# A helical minibinder against Leuconostoc prebacteriocin

A phenylalanine stood out from a helix of the target, prebacteriocin from Leuconostoc, with a second aromatic ring nearby and charged side chains around them. A 73-residue minibinder lay across this patch. All structures and binding outcomes here were computed, and none was tested by experiment.

Target sequence: MTSEQKVEQMLDDMSVAFSDSDIKASPELRDIIFNYAKELDSKRDYHLIASKLVKRFVMYYWETNKELPPAAIRLHNQVKPYATRYDGIAISTMLLPTWF

Starting binder: SREAKRQTKLAVRNFLFLQFVRTALAIEKIGRERGLSDEEIQELLAKLKAAFDETLSKALKAVNAFFGGDDDD

In silico complex, binder last:
Amino acid sequence: MTSEQKVEQMLDDMSVAFSDSDIKASPELRDIIFNYAKELDSKRDYHLIASKLVKRFVMYYWETNKELPPAAIRLHNQVKPYATRYDGIAISTMLLPTWF
Amino acid sequence: SREAKRQTKLAVRNFLFLQFVRTALAIEKIGRERGLSDEEIQELLAKLKAAFDETLSKALKAVNAFFGGDDDD
């Protein structure tokens, strides 16, 4: 896939999460997805945005005592391959063991 | 076909979400240029978000009607 195809795929994945009923009931998660979608469309740097999104969802998971809805977990897993090795894989492995 | 229906719904959702994101960026840019406060811009974005939810709901219902409503989504 080209870089532009990856940006489009990530925006498509974010659109599905943004319209999910559990996400719609969570204003903070909606804002996280919304703000990173704006940054992704503006900057087109899918590695950067994937890394930020993964980190922010991990932070949200621990802040809310593990209340990350399935749609947010799916989005995290969809963008995780695009995250940088340092930011995405290592951090997710260390911080989210209960997602298994 | 069921597959054509699903792909149409996905395409509609993706297109509307992209238009929503780009409209939101434009509102922020123009609002700041016109001297709107952060609070005024956030109110406009909240209205845009509500409009997106309503528009997407209506568009997906129209796709269902066009394909005869064989599946619920």

The rings were target F18 and F34. The binder's first helix ran from target D12 to D41, while its second helix met the rings and nearby R30 and D31. Each mutant was built from, and compared with, the best design so far, called the working design. All edits were to the binder.

## The first helix and the aromatic patch

The first mutant combined R13A and L25R. Binder R13 had rested on target S15 and V16 and hydrogen-bonded to S19, while binder L25 had leaned on target K38. The mutant was predicted to bind better and became the working design. A13 only grazed target S15, but R25 reached target K38, S42 and D41, forming a salt bridge with the last. Arginine's long, charged side chain plausibly suited this polar edge, though either edit could have supplied the gain.

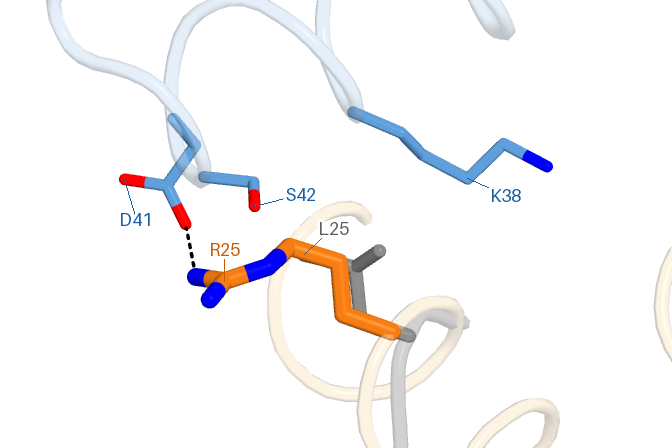
L25R beside target K38, D41 and S42, with the old side chain gray, the new one orange and target residues blue. Here and below, any dashes link polar atoms that lie close in one sampled model; the text counts only contacts that most of the models share.

F17L and F52Q replaced a ring lying against target M14, S15, F18 and A37, and another against target F18. The pair was predicted to be very harmful. No reliable bound arrangement emerged, perhaps because smaller side chains covered this largely nonpolar patch poorly.

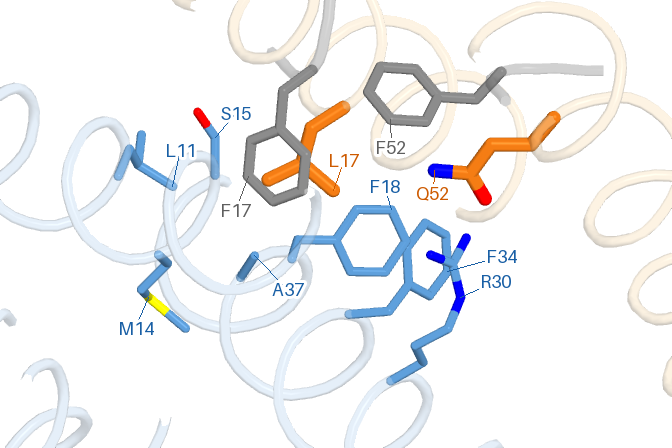
F17L and F52Q near target M14, S15, F18, F34 and A37.

Next came N14H, V21L and T23V. Binder N14 had touched target D12 and hydrogen-bonded to S15, binder V21 had sat against target F34, A37 and K38, and binder T23 had no regular partner. This mutant was predicted to bind much worse. H14 met target L11 and D12 without the hydrogen bond, L21 kept valine's partners, and V23 stayed out of contact. Binder R25 and E28 lost packing against target D41 and K38, respectively, suggesting a shifted helix.

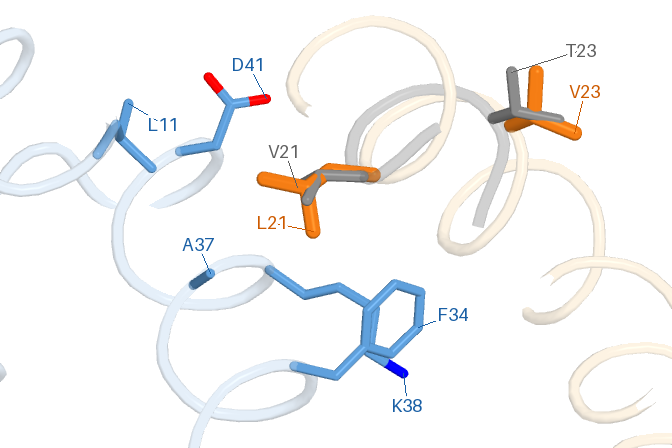
V21L and T23V with target F34, A37, K38 and D41.

V21L was then paired with A13K, altering the valine against target F34, A37 and K38 and the alanine that grazed S15. Predicted binding was worse. K13 touched target S19 and made a backbone hydrogen bond to S15. L21 kept the same partners, but binder R25 again lost packing against target D41, and binder A24 left target K38. Leucine may have fitted awkwardly and nudged its neighbours away.

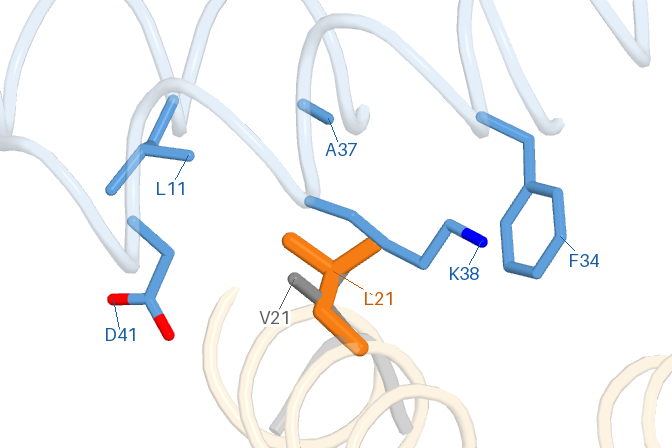
V21L among target F34, A37, K38 and D41.

## The acidic rim and the second helix

Another mutant carried N14H, L18R and K49I. Binder N14 had contacted target D12 and S15, and binder L18 had only brushed target E8, L11 and D41. Binder K49 had lain across target F18 and F34, with a salt bridge to D31. Together the edits were predicted to be helpful, and all were carried forward. H14 kept asparagine's contacts, R18 formed salt bridges with target E8 and D12, and I49 stayed on the rings without the bridge. A positive charge facing acids and a hydrocarbon facing rings both made chemical sense, but their effects were not separated.

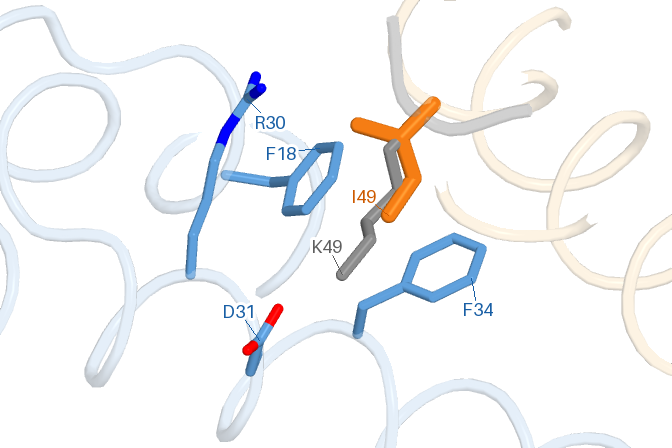
K49I beside target F18, R30, D31 and F34.

A13T and R22K followed. Binder A13 had made a backbone hydrogen bond to target S15, and binder R22 a salt bridge to target D41. The mutant was predicted to bind better and took over as the working design. T13 settled against target S15, while K22 kept the bridge despite the like charge of nearby target R44. Binder F20 gained contact with both target rings, and binder L45 with target F34. Closer seating may have helped, although binder H14 and R18 lost hydrogen bonds and binder V21 left target F34.

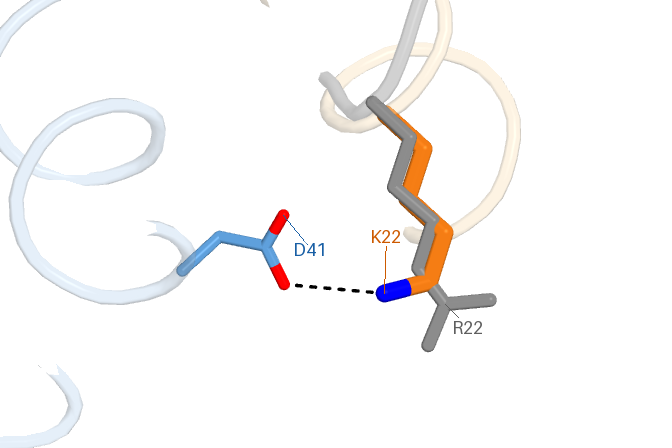
R22K next to target D41.

## The central face and its edge

F17L returned alongside F52V, replacing the ring against target M14, S15, F18 and A37 and its companion against target F18. Binding was predicted to be far worse. The mutant had no dependable placement on the target. Both replacements were hydrophobic, so oily character alone seemed insufficient at one or both positions.

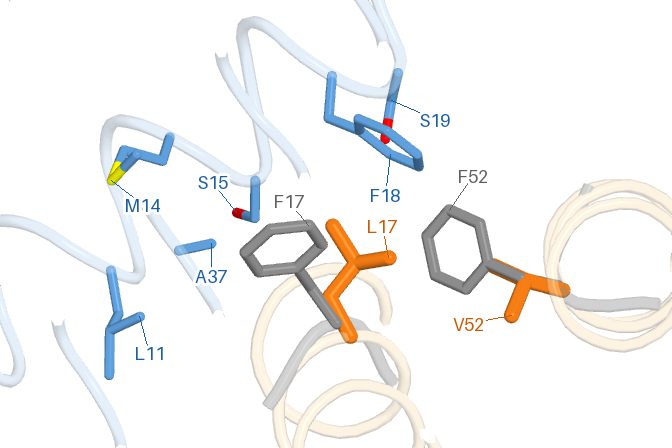
F17L and F52V, overlaid on the earlier design's pose, near target M14, S15, F18 and A37.

H14N and R25L restored starting residues, together with F20M. Binder H14 had touched target D12, binder F20 both target rings, and binder R25 target K38, D41 and S42. The combination was predicted to be harmless, without improving on the working design. N14 regained its hydrogen bond to target S15, M20 covered both rings, and L25 kept arginine's neighbours without the salt bridge. That bridge appeared dispensable here, unless the other edits compensated.

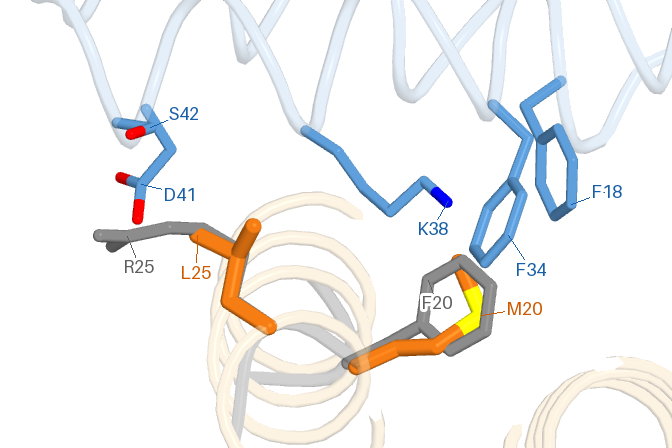
R25L and F20M with target F18, F34, K38, D41 and S42.

A24W, R25N and F52Y were tried together. Binder A24 had sat against target F34 and K38, binder R25 along target K38, D41 and S42, and binder F52 on target F18. They were predicted to be strongly harmful. W24 kept alanine's partners, N25 hydrogen-bonded to target D41 and the K38 backbone, and Y52 added a hydrogen bond to target S19. However, binder E28 lost packing against target K38, and binder I49 left target F34. Bulky tryptophan may have wedged the surfaces apart.

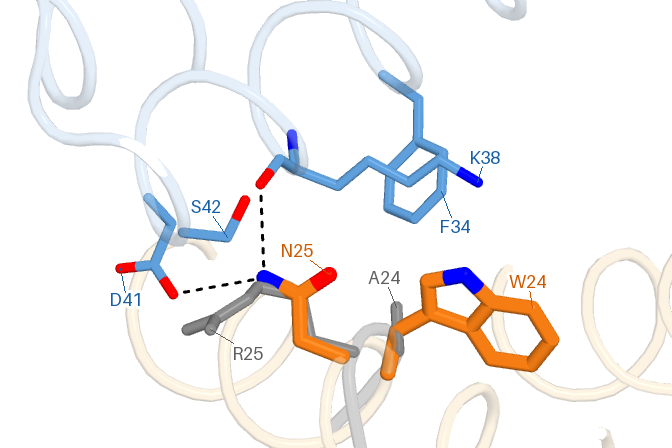
R25N and A24W beside target F34, K38, D41 and S42.

F17N and L45V changed the ring against target M14, S15, F18 and A37 and a leucine on target F34. This mutant was predicted to bind far worse. The binder took a different position, with N17 meeting target K55 and D87 and V45 lacking a consistent partner. A small polar amide probably could not hold the original site as the ring had.

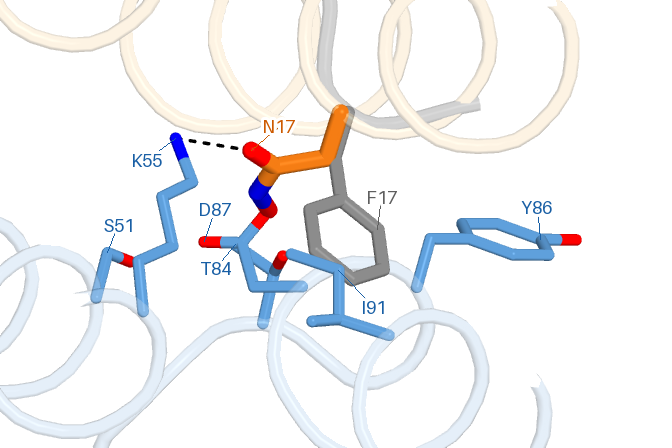
F17N, with the old binder overlaid on the new pose, near target K55, Y86 and D87.

## The first helix opposite E8, D12 and A37

The next mutant combined R18Y, V21P and L56S. Binder R18 had bridged to target E8 and D12, binder V21 had touched target A37, K38 and D41, and binder L56 had skimmed target S19. The set was predicted to be very harmful. No trustworthy complex was obtained. Proline, which lacks the backbone hydrogen a helix needs, was a plausible cause.

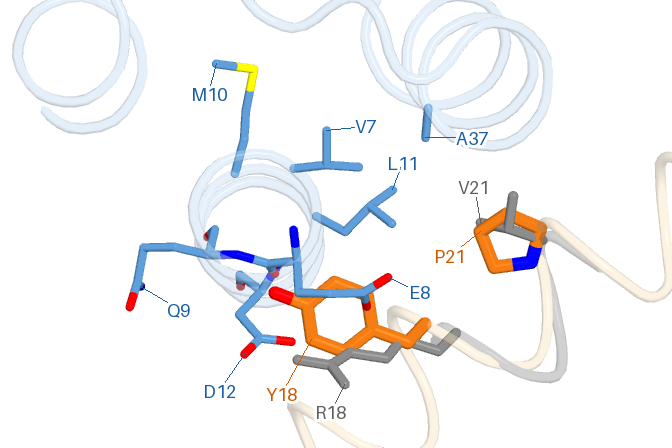
R18Y and V21P, overlaid on the earlier design's pose, near target E8, L11, D12 and A37.

R18Q and A24G altered the arginine paired with target E8 and D12 and the alanine against target F34 and K38. Predicted binding was about the same, so neither was kept. Q18 hydrogen-bonded to both acids and touched target L11, while G24 made only faint contact. Binder F20 and L45 lost the target rings, but binder V21 and L48 picked up target F34. Hydrogen bonds apparently could stand in for the salt bridges.

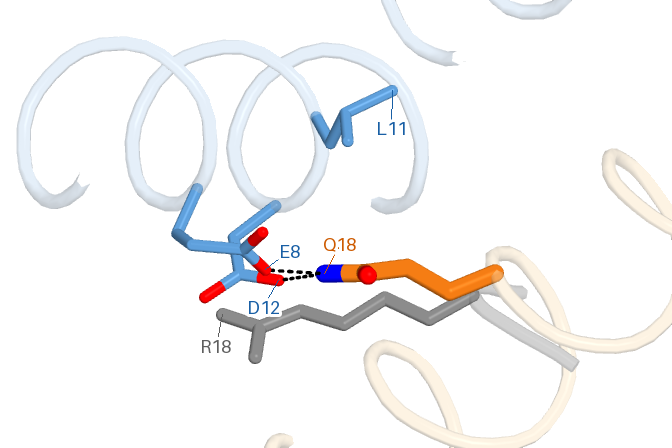
R18Q with target E8, L11 and D12.

R18K, F20Y and V21R changed binder residues facing, in turn, target E8 and D12, both target rings, and target A37, K38 and D41. The mutant was predicted to bind much worse. Its placement was too uncertain to read contacts from. Forcing a long, charged arginine against target A37 and K38 may have been the problem.

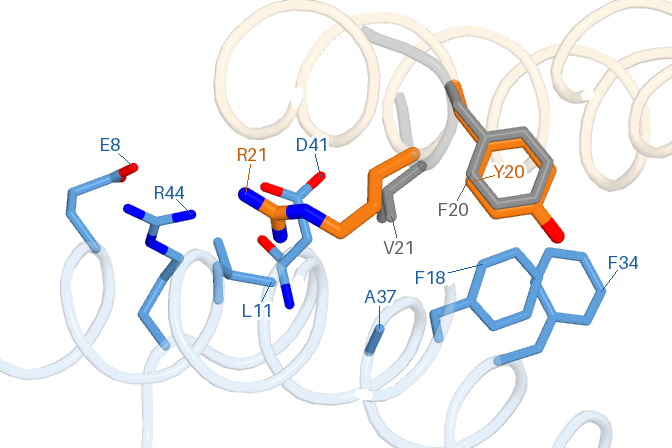
V21R and F20Y, overlaid on the earlier design's pose, near target F18, F34, A37 and D41.

V21I and I49L modified the valine against target A37, K38 and D41 and the isoleucine on both target rings. These edits were predicted to be harmless but offered no gain, and were not carried forward. I21 added target F34, while L49 retained only target F18. Isoleucine branches near the backbone as valine does, which may explain why it seemed to fit position 21 better than leucine.

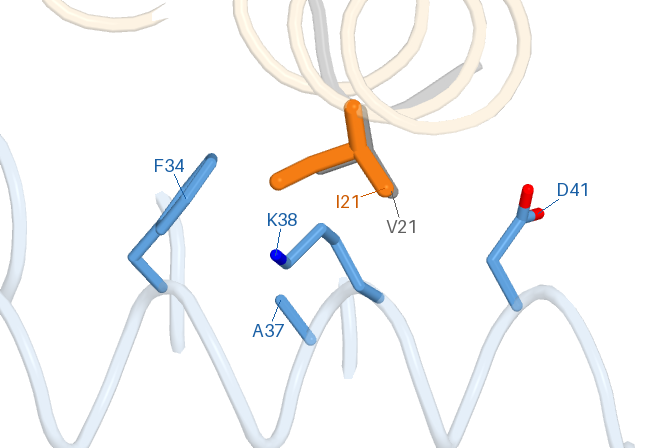
V21I among target F34, A37, K38 and D41.

R18Y was next paired with L56I, replacing the arginine that bridged to target E8 and D12 and the leucine that skimmed S19. This mutant was predicted to bind worse. Y18 touched target L11 and hydrogen-bonded to D12 and the E8 backbone, while I56 remained marginal. Binder F20 and L45 lost the target rings, but that had also happened with Q18, so the contacts did not clearly explain the decline.

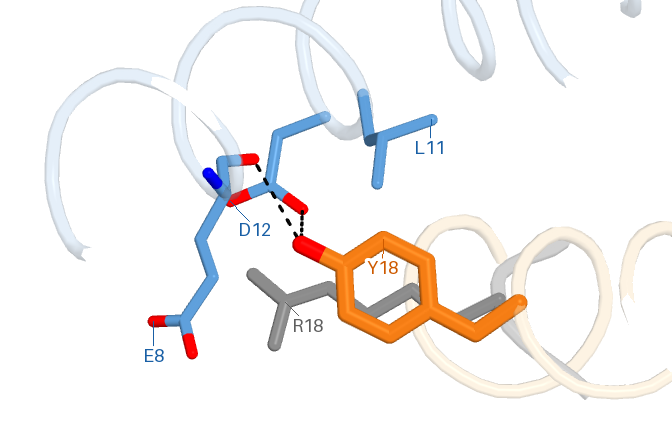
R18Y beside target E8, L11 and D12.

F17I, V21E and R25D altered the ring on target M14, S15, F18 and A37, the valine beside target A37, and the arginine bridging to target D41. They were predicted to be severely harmful. No credible binding arrangement was found. The ring was gone, and the new acids would probably have been repelled by target D41.

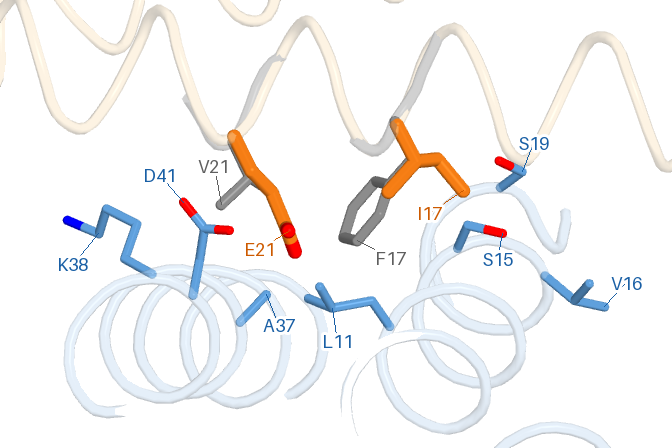
F17I and V21E, overlaid on the earlier design's pose, near target S15, A37, K38 and D41.

## The whole interface

The best design was the one reached with A13T and R22K. It differed from the start by R13T, N14H, L18R, R22K, L25R and K49I, and was predicted to bind far better, with a confidently modelled interface.

Final binder: SREAKRQTKLAVTHFLFRQFVKTARAIEKIGRERGLSDEEIQELLAKLIAAFDETLSKALKAVNAFFGGDDDD

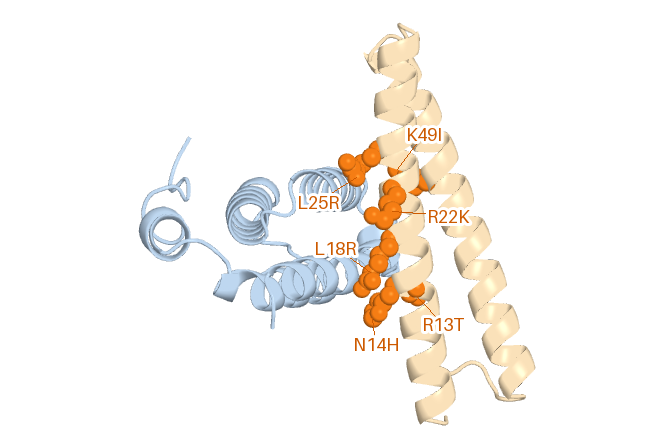
The final complex, with the target pale blue, the binder pale orange and side chains that differ from the start as orange spheres.

The predictions favored a hydrophobic centre on target F18, F34 and A37. Every mutant that replaced binder F17 or F52 fared much worse, although neither was changed alone. Around these rings, the favored binder residues were valine or isoleucine at 21, phenylalanine or methionine at 20, a small residue at 24, leucine at 45, and isoleucine or leucine at 49.

At the rim, the predictions favored arginine or glutamine at binder 18 for target E8 and D12, lysine at 22 for target D41, and a long side chain, arginine or leucine, at 25. Binder E28 and D53 paired with target K38 and R30, but were never varied. Changes to avoid, all judged from combined edits, were loss of the binder's F17 or F52 ring, leucine, proline or a charge at 21, bulk at 24, and acids facing target D41.